# Varying an antibody Fv against a bacterial DUF4258 domain-containing protein

The starting design was an antibody Fv modelled against a mostly helical surface of a bacterial DUF4258 domain-containing protein.

Target sequence: MTKDEAKECLREFAQIGCFQQSVHCRERMKERQITTDDVLNVFLWGKVTEIEYKKEFDSWQCKVIGKDIDGEDLVFIAGIYEHCHTVRCITVY

Starting design: VH: QVQLVQSGAEVKKPGASVKVSCKAFGYIFTHFLIHWVRQAPGQGLEWVGWILAISGTTNYAQKFQGRVTMTRDTSISTAYMELSRLRSDDTAVYYCARSNRRLAALAIWGQGTMVTVSS VL: DIQMTQSPSSVSASVGDRVTIACRASESVSKWVNWYQQRPGKAPQLLIYAASKLASGVPSRFSGSGSGTDFTLTINSLQPEDFATYYCQQDDTANFTFGGGTKLEIK

Predicted starting complex, target first:
């Protein structure tokens, strides 16, 4: 999976609002007052800067750098599974 | 089958407001962005803004900040664009357009709504 | 905002000709450029997305190429219905921008 293909996948899931959040990602979002709308904005317009295949999960893990709806910098680690059938927010910085 | 149907033409005076509707048919309304694009007579396309149908999050071109409001009603699969404090140079055809599934390209266009602002 | 500069602003051509329209972004937009056709009095229609992918129902005589800042739309063997205005547009950022348009006229 290329970085461009990952961005296509993230854009699709942002439009339908149907992605998973790990327990860790939810906790990090609460700590920083990050909302679901902020995640959607980063998935739509962010840049995939790193992508790596994770053999143990049969998935692609990517680093997405973008901005929240207020223009503040956000970085997500997202997992893409089963040829873009499932997207998961792993953590946020 | 998949289509966007816009409200009818409007004639307004300077200083008034206009609200254009865009009703979606044949697809899951909340799965796509809706954009608004205008075109003054004899001119090119100008992006006004978008709304994310699932959340209602909006983004407007800087030129329209403070004068445009985009909303949607998911229960009737309809998007709206309201432009206030109209000027004669707001005279244009206003289009709504839907993104494509995986990307932001404008795959489906409404028929356009002519808004005429005359003094 | 990212500026999209189209050239030429107009072109005259004959049926059967090959025409190339250029679009330049003021900064890199990767492959995130789309092309639209607008016939007189009609809404625009998507031709090409992601620089080179044909939209559904678009004839194979249309092709797109480019990455980064420089993009082209090529029309092979022009048909009478191809005389229209063409717009490029970037969707790499949240703030969409259109090129100024290229009017393709019959010679």

All structures and outcomes here were computed, and none was confirmed by experiment. The prefixes H: and L: mark the binder's heavy and light chains, while target residues have no prefix. Numbering runs sequentially along each chain.

The light chain met a charged stretch of the target. L:W32 lay against D4, K7 and E8, and salt bridges joined L:K31 and L:K53 to E8, L:D91 to R11, and L:D92 to K7 and K47. From CDR-H3, H:R101 and H:R102 paired with E12. Q15 formed hydrogen bonds with H:S99 and the backbones of H:L33 and H:R101, while H:L33, H:W50, H:A104, L:A94 and L:F96 gathered around W45. Each mutant was built on and compared with the reference, the best design up to that point.

## H:L33Y/L:K53R

The mutant H:L33Y/L:K53R was predicted to bind worse than the start and was set aside. H:L33 in CDR-H1 had fitted against Q15 and W45, and L:K53 in CDR-L2 had paired with E8. Tyrosine may have been too large for the leucine's space, but the mutant could not be placed reliably, so its contacts were unknown.

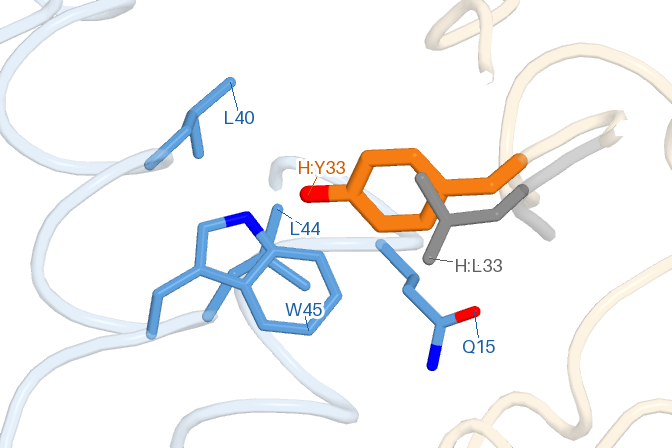
H:L33Y overlaid on the starting pose near target Q15, L40, L44 and W45, with the old side chain gray, the new one orange and target residues blue. Throughout, dashed lines are the polar contacts of just the one model drawn; the discussion ignores those that don't recur across predictions.

## H:T57L

H:T57L was predicted to boost binding, and this mutant became the reference. The CDR-H2 threonine had only grazed D37 and I69, whereas leucine settled against D37 and N41. Its longer side chain probably closed a gap, since even polar residues offer carbon atoms for a nonpolar neighbour to rest on.

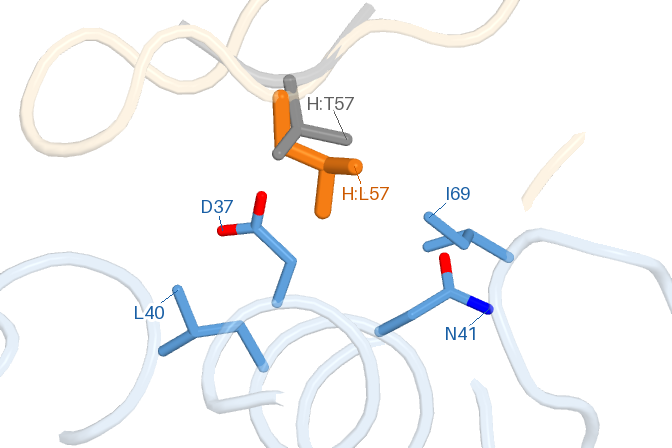
H:T57L beside target D37, L40, N41 and I69.

## H:S99D/L:W32P

H:S99D/L:W32P was expected to reduce affinity and was not kept. Aspartate lost the serine's hydrogen bond to Q15, and proline replaced none of the tryptophan's packing against D4, K7 and E8. L:K31 also slipped off D4, and L:D91 released R11. New packing of H:R101 against Q15 and I16 apparently could not compensate.

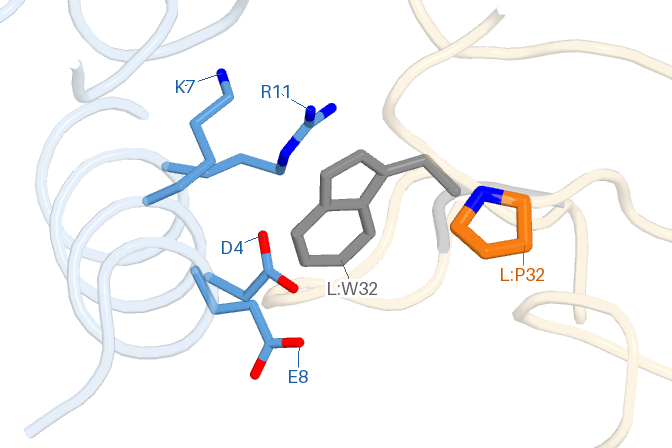
L:W32P with target D4, K7, E8 and R11.

## H:L57T/H:R102H

A predicted loss followed from H:L57T/H:R102H, leaving the reference unchanged. Restoring threonine undid the packing against D37 and N41. Histidine, shorter than arginine and mostly uncharged, gave up the salt bridge to E12 and merely brushed the target. Q15 also lost its contacts with H:L33 and H:L52. The reversal alone could account for a decline, so the histidine's share was unclear.

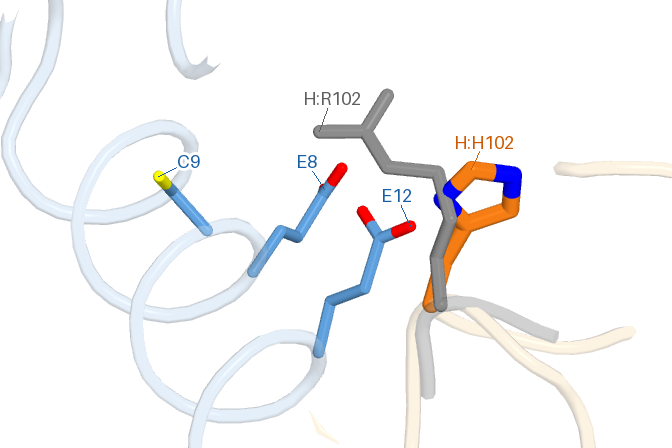
H:R102H near target E8, C9 and E12.

## H:S99N/L:F96E

The pair H:S99N/L:F96E was predicted to diminish binding and was dropped. Asparagine still hydrogen-bonded to Q15 and glutamate still lay against W45, but the backbone bond from H:L33 to Q15 disappeared. Placing a charge among the nonpolar groups around W45 may also have been costly, because a carboxylate gives up its surrounding water reluctantly.

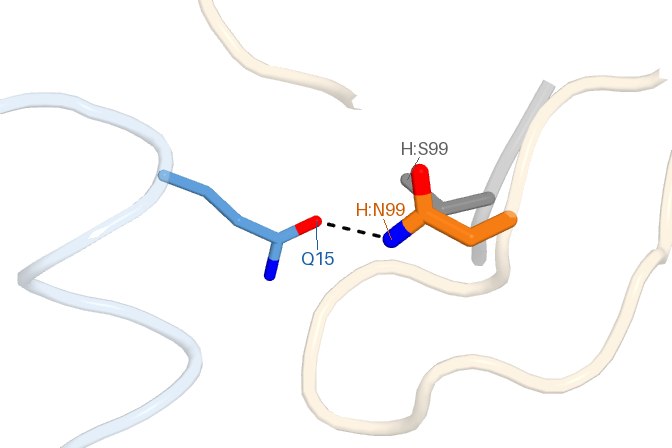
H:S99N next to target Q15.

## H:L52W/H:S99K

With H:L52W/H:S99K, the Fv was predicted to bind far worse, and the reference stood. H:L52 had rested against Q15 and L40, and H:S99 had hydrogen-bonded to Q15. Both replacements were much larger and may have crowded that glutamine, although no trustworthy pose emerged to show it.

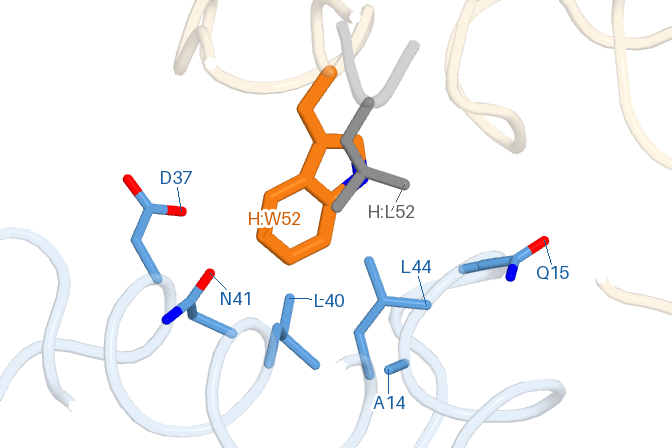
H:L52W among target A14, Q15, D37, L40, N41 and L44.

## L:W32V/L:D92T

L:W32V/L:D92T brought a large predicted loss and was discarded. Its position on the target was too uncertain to assign contacts. Valine presumably could not cover D4, K7 and E8 as the broad tryptophan ring had, and neutral threonine lacked the charge behind the aspartate's salt bridges to K7 and K47.

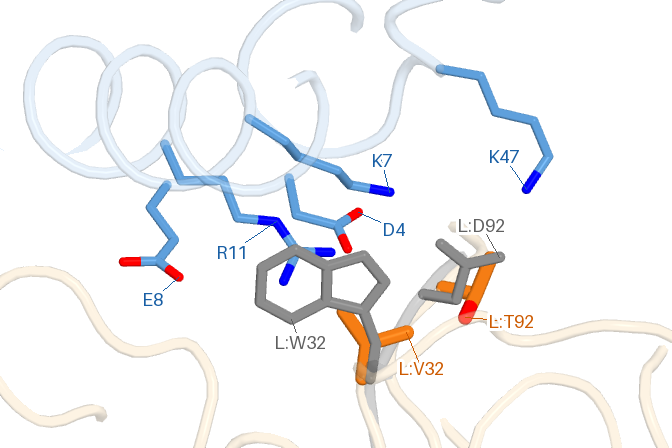
L:W32V/L:D92T overlaid on the reference pose, with target D4, K7, E8, R11 and K47.

## H:F32H/L:K31I

H:F32H/L:K31I was expected to enhance affinity, and both substitutions joined H:T57L in the reference. Histidine, like phenylalanine before it, hardly reached Q15. Isoleucine kept the lysine's packing against D4 but gave up its salt bridge to E8. That bridge seemed dispensable, perhaps because L:K53 also paired with E8, but the contacts did not explain the gain.

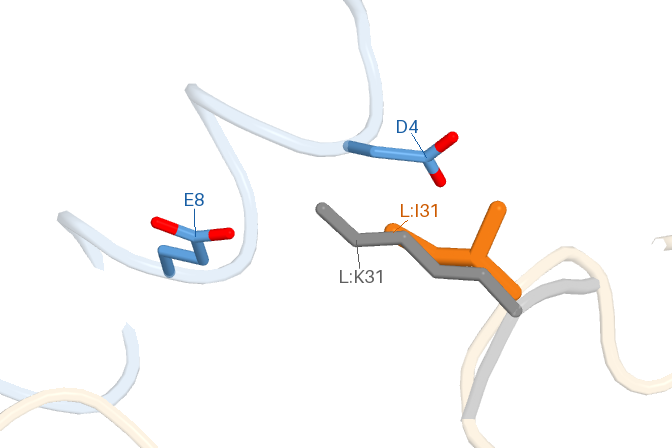
L:K31I beside target D4 and E8.

## H:H31V/H:H32T

Replacing neighbouring CDR-H1 histidines through H:H31V/H:H32T was expected to hurt, so both histidines stayed. Valine preserved the packing against I16, threonine remained at the fringe of Q15, and H:R101 even regained a salt bridge to E12 that the reference lacked. These contacts offered no clear reason for the decline.

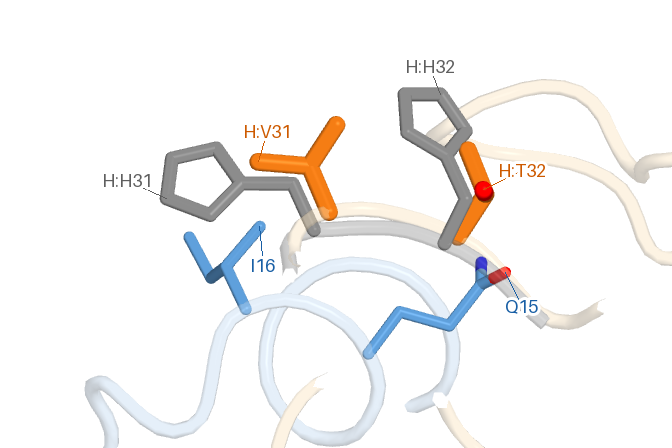
H:H31V/H:H32T with target Q15 and I16.

## H:H31T/H:L57Q

The mutant H:H31T/H:L57Q was predicted to bind worse and was not carried forward. Threonine still leaned on I16. Glutamine exchanged the leucine's packing against D37 for a hydrogen bond to that residue's backbone, and the H:L103 backbone gained a bond to Q15. Added hydrogen bonds need not help, since they replace bonds to water. Together with the earlier threonine results, this suggested a preference for nonpolar packing at H:57.

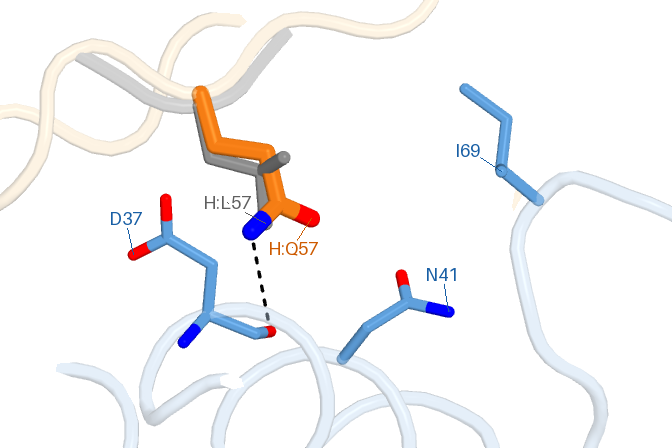
H:L57Q near target D37, N41 and I69.

## L:S28Q/L:A94V

L:S28Q/L:A94V was expected to reduce affinity, and the reference held. The serine had made no lasting contact, and glutamine only skimmed K47. Valine met W45 just as alanine had. Its branched side chain may have fitted less comfortably there, but the contacts left the cause open.

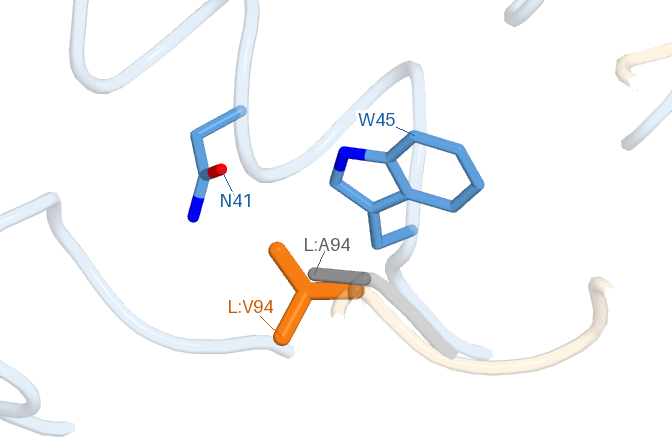
L:A94V beside target N41 and W45.

## H:L103T/L:K53R

A predicted gain made H:L103T/L:K53R the new reference. Threonine gave up the leucine's packing against E8 and formed a backbone hydrogen bond to Q15, while arginine maintained the lysine's salt bridge to E8. The H:N100 backbone also bonded to Q15, and H:R101 gained packing and a salt bridge with E12, though H:L33 stopped packing against Q15.

CDR-H3 seemed to have settled more favorably, but neither substitution was tested alone. The presence of L:K53R here also pointed to H:L33Y as the likelier problem in the first mutant.

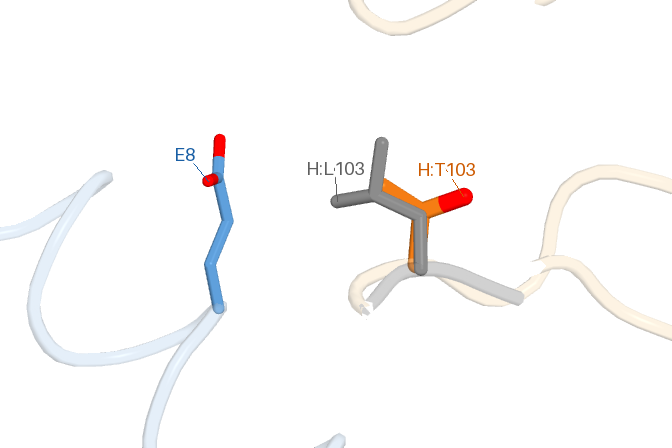
H:L103T next to target E8.

## H:T30Q/L:F96V

H:T30Q/L:F96V was predicted to boost binding, and both substitutions were carried forward. Threonine had lightly touched Q15 and I16, and glutamine stayed peripheral, near Q15. Valine retained the phenylalanine's contact with W45. Elsewhere, H:L52 reached L44 and H:S55 hydrogen-bonded to D37. A smaller side chain at L:96 that remained nonpolar, unlike the earlier glutamate, may have let the Fv sit closer, though its own contribution was not isolated.

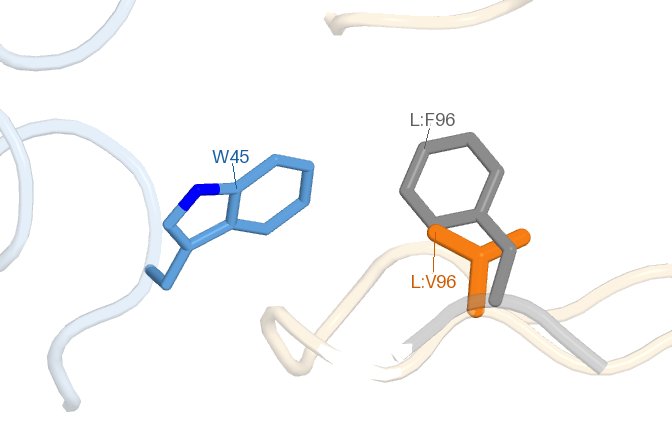
L:F96V with target W45.

## L:D92R/L:T93V

The CDR-L3 substitutions L:D92R/L:T93V were predicted to diminish binding and were rejected. Aspartate had held K7 through a salt bridge and a backbone hydrogen bond. Arginine found a hydrogen bond to the W45 backbone but put a positive charge close to K7, probably repelling it. L:93 remained marginal to W45 with either side chain, and L:V96 lost its packing there.

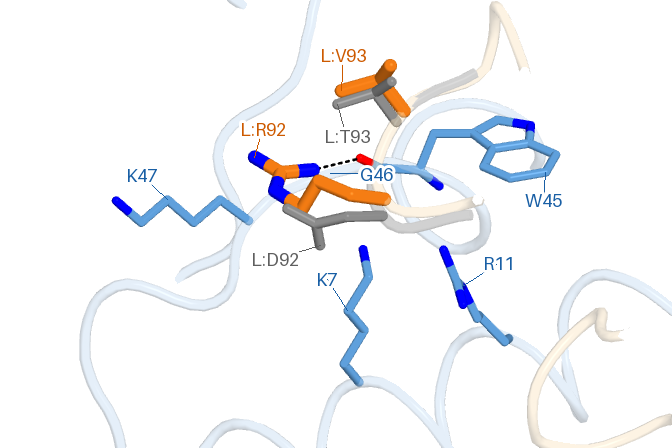
L:D92R/L:T93V among target K7, R11, W45, G46 and K47.

## H:R102K/L:W32Q

H:R102K/L:W32Q was expected to hurt, and neither substitution was retained. Lysine still lay against E12 but lost the arginine's salt bridge despite having the same charge. Glutamine hydrogen-bonded to R11, surrendering the tryptophan's bond to D4 and its coverage of D4, K7 and E8. The bond from H:S55 to D37 also vanished. Reach and shape appeared to matter alongside charge and polarity.

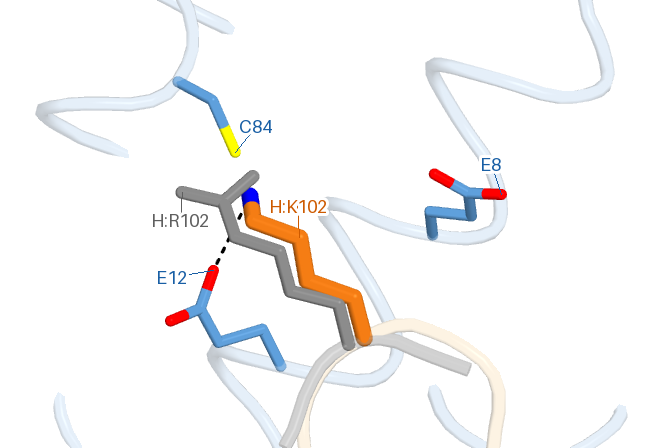
H:R102K near target E8, E12 and C84.

## H:R102V/L:D92P

The combination H:R102V/L:D92P was expected to reduce affinity sharply, so the reference remained. Valine touched E8 instead of pairing with E12, and proline made backbone hydrogen bonds to K7 and R11 but no salt bridge. H:S55 and H:L57 also let go of D37, and H:N100 lost its bond to Q15. Removing charged anchors from both chains may have loosened the wider interface.

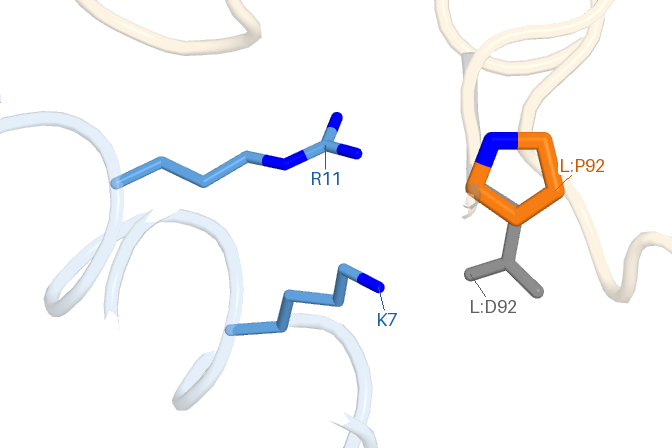
L:D92P beside target K7 and R11.

## H:L33I/H:R101K

H:L33I/H:R101K left predicted binding about the same and did not displace the reference. Isoleucine kept the leucine's contacts with L44 and W45 and added packing against Q15, whereas lysine lost the arginine's packing and salt bridge with E12. Both positions preserved their backbone bonds to Q15. The substitutions may each have been tolerated, or their effects may have cancelled.

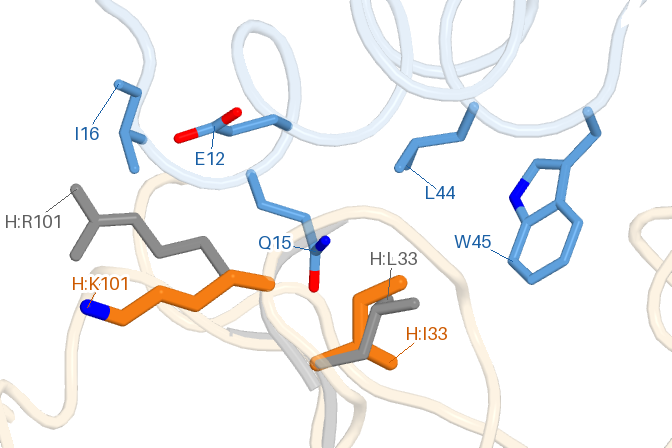
H:L33I/H:R101K with target E12, Q15, I16, L44 and W45.

## The final design: H:T30Q/H:F32H/H:T57L/H:L103T/L:K31I/L:K53R/L:F96V

The best design of the series was the reference established by H:T30Q/L:F96V. It was predicted to bind far better than the start, and its interface was modelled with confidence.

Final design: VH: QVQLVQSGAEVKKPGASVKVSCKAFGYIFQHHLIHWVRQAPGQGLEWVGWILAISGLTNYAQKFQGRVTMTRDTSISTAYMELSRLRSDDTAVYYCARSNRRTAALAIWGQGTMVTVSS VL: DIQMTQSPSSVSASVGDRVTIACRASESVSIWVNWYQQRPGKAPQLLIYAASRLASGVPSRFSGSGSGTDFTLTINSLQPEDFATYYCQQDDTANVTFGGGTKLEIK

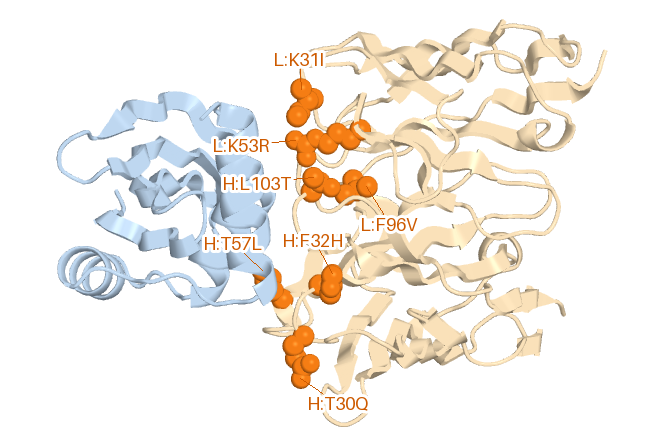
The whole final complex, with the target pale blue, the binder pale orange and side chains that differ from the start as orange spheres.

Along the target's charged stretch, the predictions favored complementary partners: H:R101 and H:R102 for E12, L:R53 for E8, L:D91 for R11 and L:D92 for K7. They also favored the broad ring of L:W32 across D4, K7 and E8, while L:31 did not need a charge. Q15 was best served by a small hydrogen-bonding residue at H:99 and by the backbones of H:L33, H:N100 and H:R101.

Around L40, L44 and W45, the preferred designs carried nonpolar side chains: leucine or isoleucine at H:33, along with H:W50, H:L52, H:A104, L:A94 and L:V96. Leucine at H:57, against D37 and N41, had the most direct support, as the only substitution tested alone.

The warnings came from paired substitutions and were therefore less certain. The predictions disfavored adding bulk around Q15, putting a charge at L:96, shrinking L:W32, replacing H:R102, and removing or reversing the negative charge at L:92.